A minibinder and its variants against a Dyella DUF2884 protein

The starting design is a helical minibinder of 64 residues that lays its first two helices against a DUF2884 family protein from Dyella. The target sequence used here may be just one domain of that protein.

Target: MLLALCTLLAACEPRDFTYRGENGRISLEGNVLTLDVDNVPEATIGSSGDFFIDGKAASLSPAQRGLLVLYYQSVTDIRDQANGMKAGVTAAKNAFVKKPGSDAEQKLEESVESQVHQMSVKMCQDEVNLASVQAQLIAQMPAFKPYGDIFREKHADECTKA

Starting design: NPEKDKEDVLFFAKQIIRVFKKKYGAGNGTAAQREHLKATIKRLYQNNGVPITDKEIDELIESV

Modelled complex:
């Protein structure tokens, strides 16, 4: 019941973060991560590593809970960077539209280059870490396997290409 | 606001492509640089919750 109310409230305000991978989606609303994979029951991860599948709490070892906390924290790190990038893009777009001339265009180009660098390095490294946590969760938690491919497997050398 | 997010992501993607084409010219860089461009655009869309296909990315790059 409370989750249904939260979805109604989400229609009134933007979500903290939504990720759309090729094999699933993640949303972070308040302190709850929601994992949504087609034809798979919805799962949630709380900030303390609590894991629910279709509303039912999973029994967790300390190691499994620790990995779920790391998963949660890794997503919040990506959320913070994506929100910072979005704010920067919006500010640059607004300045470009309101300020005619080549100076505004040059500042937009500089902002774009800075954000591309951040995406290629910082966000990419967080995705590598998250893919690693996913793999560890699959190995230790068979119940996690349906959700374990939302972030594509990625290696650190993919993040240094500019 | 999903529609505004889609508009902002598209605007930014076009700027990324314009900067890339300005830097590498009409040849559009090496194959590795082009794959990096595509990956960057995909990452932008994914991290903003906006769906896009590889075909749509290719079409967007060509259109700019």
């Amino acid at each position: 019941m409370l989750l249904a109310l939260c979805t109604l409230l989400a229609a009134c305000e933007p979500r903290d973060f939504t990720y759309r991978g090729e094999n699933g989606r993640i949303s972070l609303e308040g302190n709850v991560l929601t994992l949504d994979v087609d034809n798979v029951p919805e799962a949630t991860i709380g900030s303390s590593g609590d894991f629910f599948i279709d509303g039912k709490a999973a029994s967790l070892s300390p190691a499994q809970r620790g990995l779920l906390v790391l998963y949660y924290q890794s997503v919040t790190d990506i959320r913070d960077q994506a929100n910072g990038m979005k704010a920067g893009v919006t500010a640059a777009k607004n300045a470009f539209v309101k300020k005619p001339g080549s100076d505004a265009e040059q500042k937009l180009e500089e902002s774009v280059e800075s954000q591309v660098h951040q995406m290629s390095v910082k966000m990419c490294q967080d995705e590598v870490n998250l893919a690693s946590v996913q793999a560890q969760l699959i190995a230790q938690m068979p119940a996690f396997k349906p959700y374990g491919d939302i972030f594509r497997e990625k290696h650190a050398d993919e993040c240094t290409k500019a | 606001n999903p529609e505004k997010d889609k508009e902002d992501v598209l605007f930014f993607a076009k700027q990324i492509i314009r900067v890339f084409k300005k830097k590498y010219g009409a040849g559009n860089g090496t194959a590795a640089q082009r794959e990096h461009l595509k990956a960057t655009i995909k990452r932008l869309y994914q991290n903003n919750g906006v769906p896009i296909t590889d075909k749509e990315i290719d079409e967007l790059i060509e259109s700019v």

The binder's first helix covers a nonpolar patch around target V89, L108 and V112, with salt bridges at its edges. The second runs past target M119, M123 and E127 to a strand carrying target Y19 and R20. All structures and binding changes here are computed predictions, and none has been measured. Each mutant is made from the running best, initially the starting design, and compared with it.

The first mutant is N48H, at the end of the binder's second helix, where asparagine only grazes target T18, M85 and K86. Predicted affinity is essentially unchanged, so N48 stays. Histidine rests against target A82 and K86 and hydrogen bonds to the A82 backbone, but these contacts bring no evident net gain.

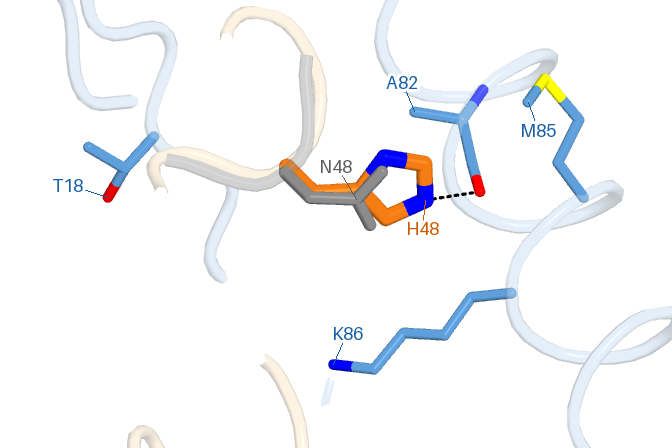
N48H is shown near target A82, M85 and K86, with the old side chain gray, the new one orange and target residues blue. Dashes in these pictures mark polar contacts in a single prediction; the text follows the consensus of the predictions, so the two can differ.

K42V replaces a second-helix lysine that forms a salt bridge with target E22. The complex is predicted to be less stable, and lysine is retained. The mutant cannot be placed reliably, so its contacts are unknown, though loss of the charge pair is a plausible cause.

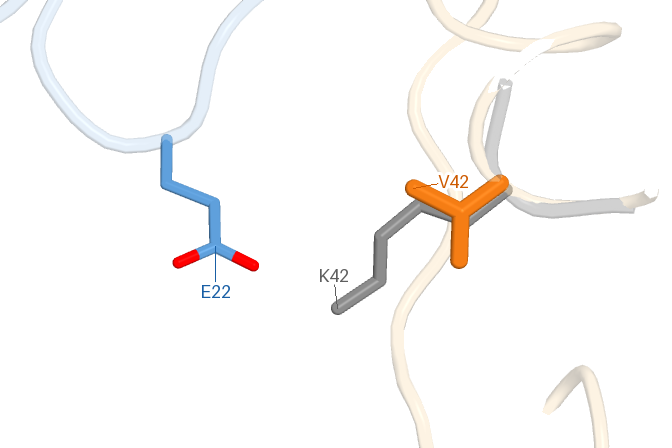
K42V is laid onto the earlier design's pose beside target E22.

F12H changes a first-helix phenylalanine lying against target M85, V89, V112 and Q115. The modelled grip is far looser, and the replacement is dropped. This pose is also uncertain, but a smaller, more polar ring probably suits such greasy surroundings poorly.

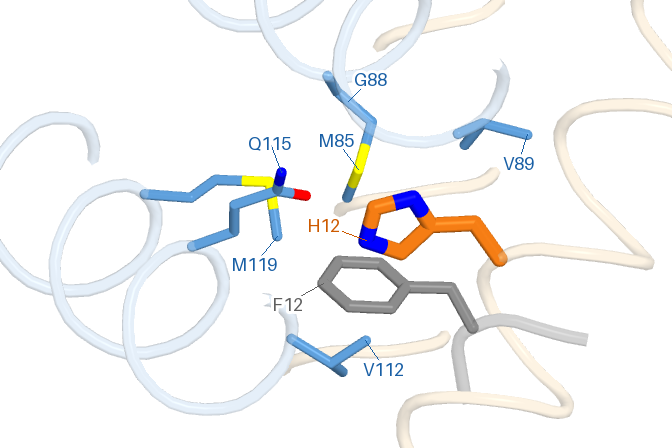
F12H is shown with target M85, V89, V112 and Q115.

N47Y alters a second-helix asparagine that touches target Y19 and M123 and hydrogen bonds to target E127. Predicted affinity improves, and this mutant becomes the running best. Tyrosine keeps those interactions and also reaches target F17 and I78, while binder I16 gains contact with target V112. The ring likely fills space between the target's strand and helices without giving up the polar bond.

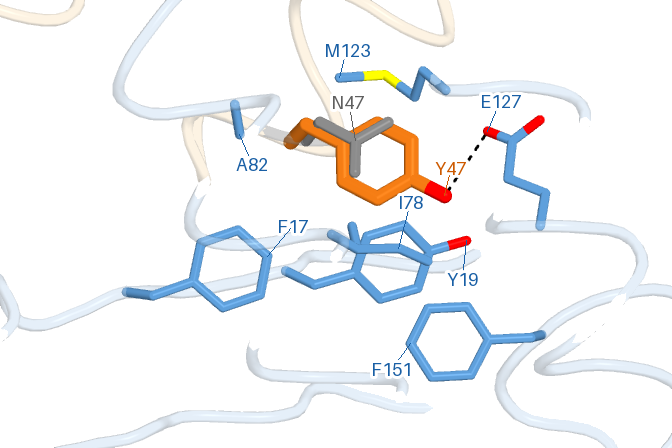
N47Y is shown with target F17, Y19, I78, M123 and E127.

N48F changes the neighboring asparagine, which now brushes target T18 and K86. The modelled complex is more stable, so F48 is carried forward alongside Y47. The phenyl ring lies against target M85, K86 and V89, and its nonpolar face may match this patch better than asparagine or histidine does. Other contacts shift too: binder K4 gains a hydrogen bond to target T90, while binder G49 loses its backbone bond to target T18.

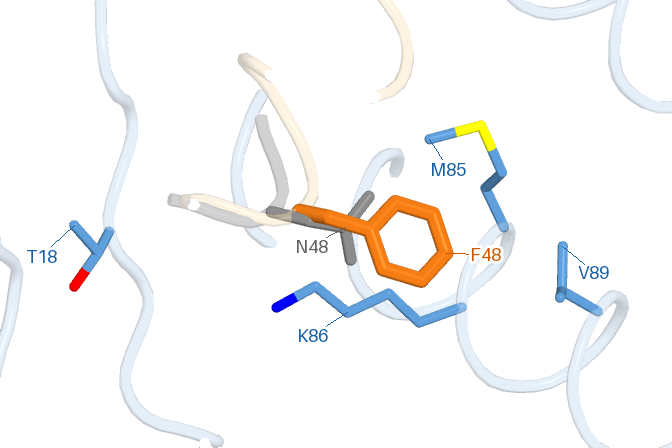
N48F is shown with target M85, K86 and V89.

F12W enlarges the first-helix ring, which in the running best contacts target V89, V112 and Q115. The predicted grip is tighter, and W12 joins Y47 and F48 in the running best. Tryptophan keeps those partners, adds target A92, L108 and S111, and hydrogen bonds to target Q115. Histidine can also donate a hydrogen bond yet fared badly here, so broad nonpolar surface is probably the main requirement.

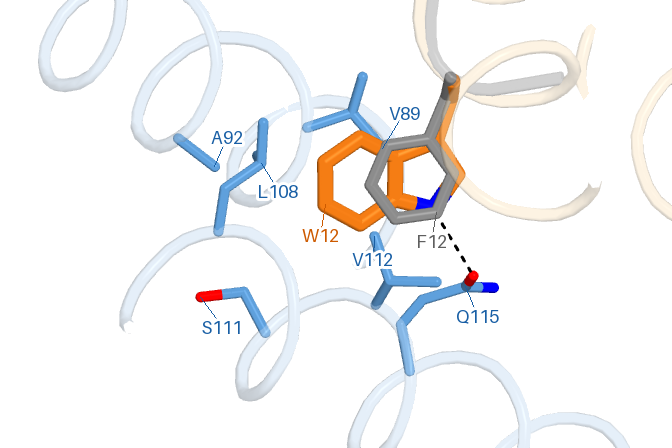
F12W is shown with target V89, A92, L108, V112 and Q115.

L44A shortens a second-helix leucine that sits against target M85 and M119. Computed affinity is reduced, so leucine stays. Alanine reaches only M119 of that pair, and binder W12 picks up both methionines while leaving target A92, L108 and S111. The tryptophan appears to move toward the vacated space, although that need not be the cause of the decline.

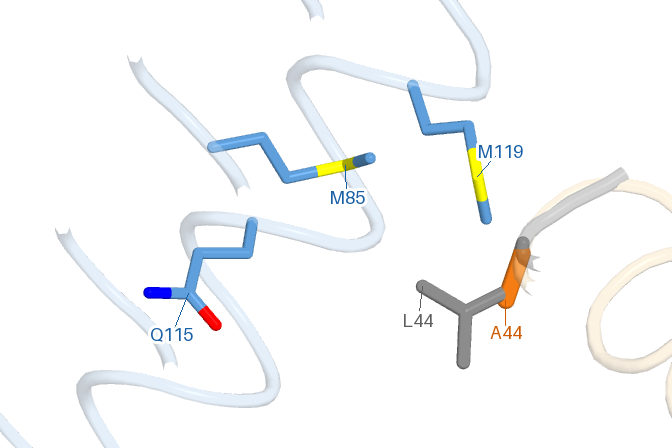
L44A is shown with target M85, Q115 and M119.

V19I adds a carbon to a first-helix valine that meets target E109, V112 and E113. The complex is predicted to be about equally stable, and the running best keeps valine. Isoleucine holds on to target E109 and V112 but not E113, and binder Q15 takes over from I16 in touching target V112. The extra bulk seems merely to rearrange the packing.

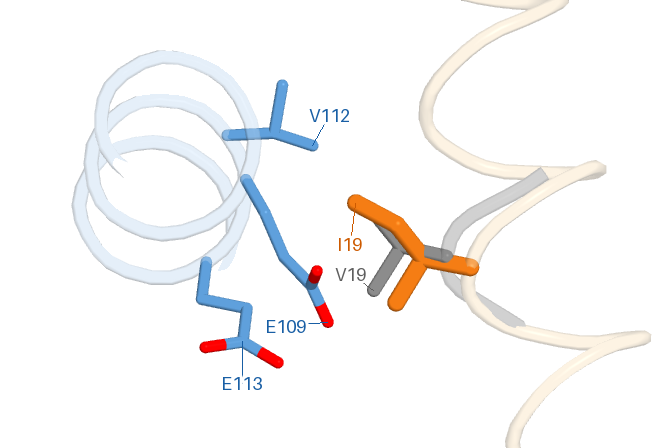
V19I is shown with target E109, V112 and E113.

F11E puts an acid in place of a first-helix ring resting on target K93 and L108. The expected grip is far looser, and the mutant is set aside. Glutamate still touches target K93 but forms no salt bridge and loses target L108, while binder W12 loses target L108 and S111. A nearby lysine does not always call for an acid: here its hydrocarbon stem probably serves as part of a nonpolar surface.

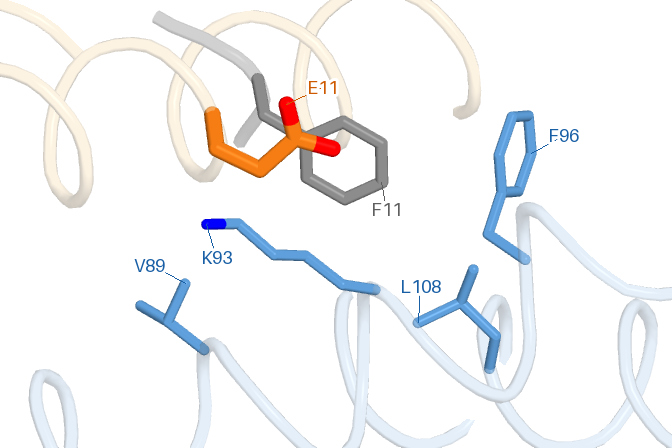
F11E is shown with target V89, K93, F96 and L108.

V50F lies in the loop after the binder's second helix, where valine makes only glancing contact with target R20. Predicted affinity falls, so valine remains. Phenylalanine engages that arginine no better, and more distant links disappear, including the bond from binder K4 to target T90 and the salt bridge from binder D5 to target K86. The local contacts do not explain the decline, though the ring may disturb how the binder sits.

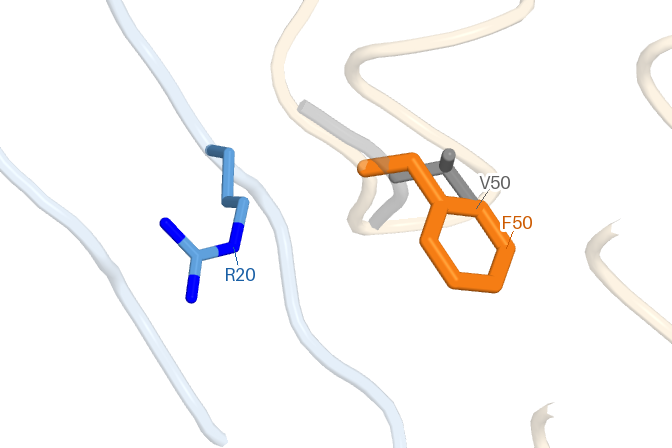
V50F is shown beside target R20.

L44G removes the second-helix side chain that contacts target M85 and M119. The modelled complex is about as stable as before, and the running best stands. Glycine hardly reaches either methionine, and binder W12 changes partners just as it does with alanine. The contacts do not explain why glycine is tolerated when alanine is not, so no simple size rule fits this position.

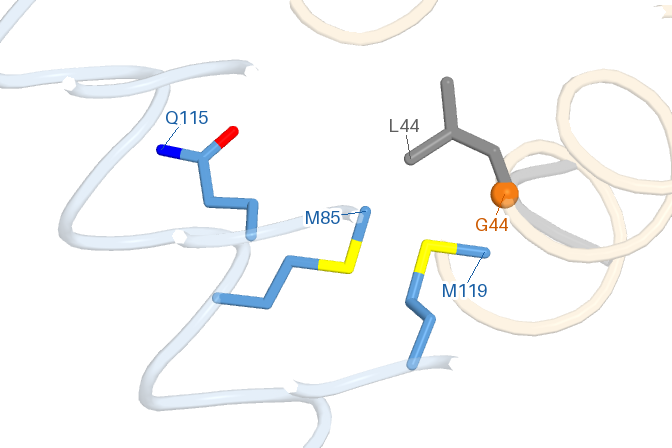
L44G is shown with target M85, Q115 and M119.

K42F puts an aromatic ring where the binder's lysine pairs with target E22. The predicted grip is far looser, and the replacement is rejected. Phenylalanine leans on the glutamate but cannot balance its charge, and binder Y47 loses contact with target F17. Both nonpolar replacements at this position fare worse, which suggests that the salt bridge matters.

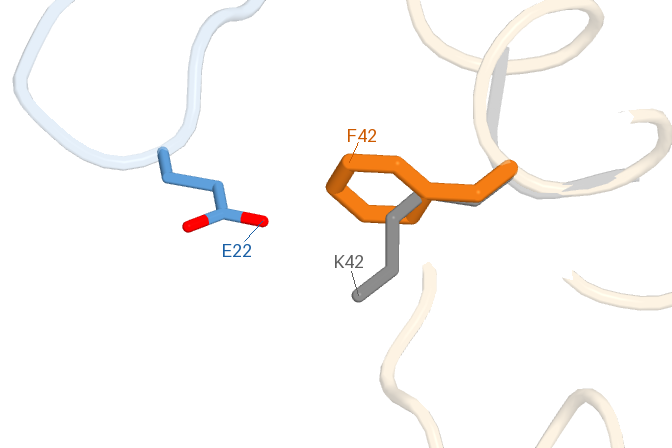
K42F is shown beside target E22.

F48Q exchanges the binder ring lying on target M85, K86 and V89 for a flexible amide. Computed affinity drops sharply, so F48 is kept. Of those partners glutamine retains only K86, and binder K4 and D8 lose their hydrogen bonds to target T90. Together with the asparagine and histidine results, this points to a preference for a hydrophobic ring.

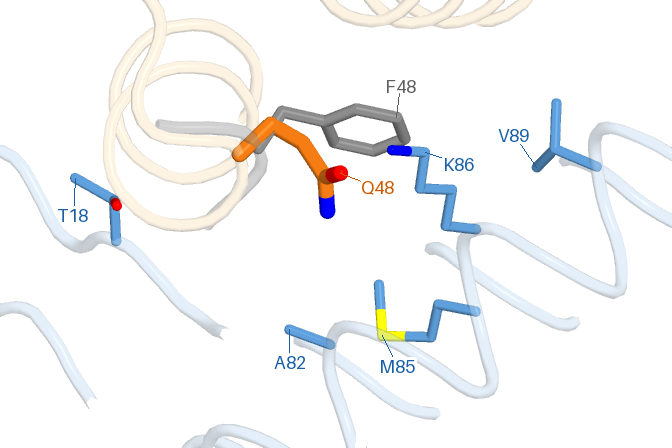
F48Q is shown with target M85, K86 and V89.

R43I replaces a second-helix arginine that lies along target M119, hydrogen bonds to its backbone and forms a salt bridge with target E127, while sitting near the like charge of target K154. The complex is predicted to be much less stable, and arginine stays. Isoleucine only skims target S120 and M123, and binder F11 and W12 lose contacts as well. Arginine's reach and polar bonds apparently outweigh any repulsion from the lysine.

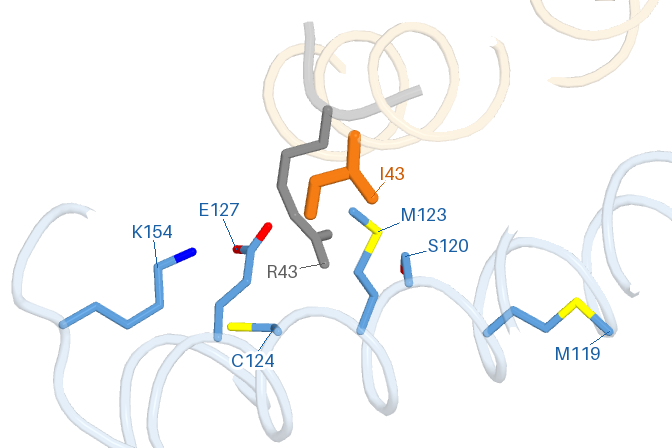
R43I is shown with target M119, M123, E127 and K154.

Y47G strips away the binder side chain that spans target F17, Y19, I78, A82 and M123 and hydrogen bonds to target E127. The modelled grip is far looser, so tyrosine is retained. Glycine has only faint contact with target A82 and K86, and the binder shifts position, losing its hydrogen bonds to target T90. Tyrosine likely acts as an anchor, and glycine may also make the helix less stable.

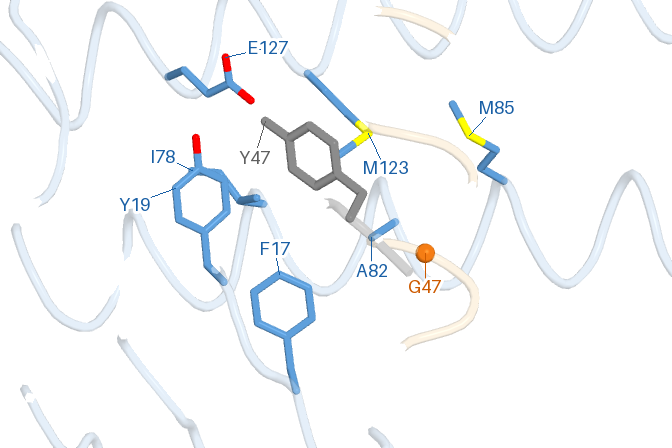
Y47G is shown with target F17, Y19, I78, M123 and E127.

Q46L changes a second-helix glutamine that lies against the target's strand, with a hydrogen bond to target Y19 and a backbone-to-backbone bond with target R20. Predicted affinity is reduced, and glutamine is kept. Leucine still touches target Y19, but both bonds vanish and binder P51 parts from target R20. The amide probably helps hold this end of the helix against the strand.

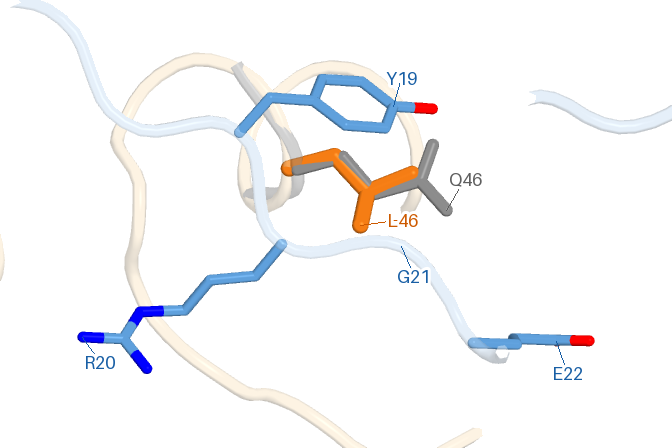
Q46L is shown with target Y19 and R20.

The best design overall is N47Y/N48F/F12W. It is predicted to bind far better than the starting design, and its interface is modelled with confidence.

Final design: NPEKDKEDVLFWAKQIIRVFKKKYGAGNGTAAQREHLKATIKRLYQYFGVPITDKEIDELIESV

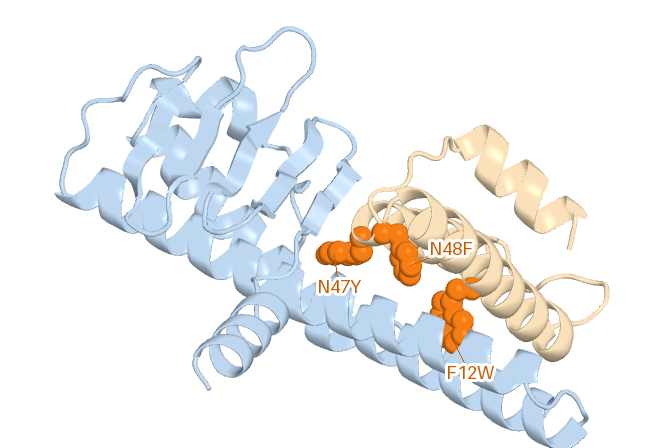
The whole final complex is shown with the target pale blue, the binder pale orange and the side chains that differ from the start as orange spheres.

Against this target, the predictions favor large aromatic side chains on both contacting helices. On the binder's first helix, F11 and W12 cover the patch around target V89, L108 and V112. On the second, Y47 spans the target's strand and helices while bonding to target E127, and F48 covers target M85, K86 and V89. Beside these rings, the predictions favor specific polar partners: binder K42 for target E22, binder R43 for target E127 and the M119 backbone, and binder Q46 for the strand at target Y19 and R20.

The replacements to avoid, by the same predictions, are smaller or more polar residues at binder positions 11, 12, 47 and 48, nonpolar ones at 42, 43 and 46, and a bulky ring at loop position 50. Isoleucine offers no expected advantage at binder position 19, and leucine remains a reasonable choice at 44, where shortening the side chain gives mixed results.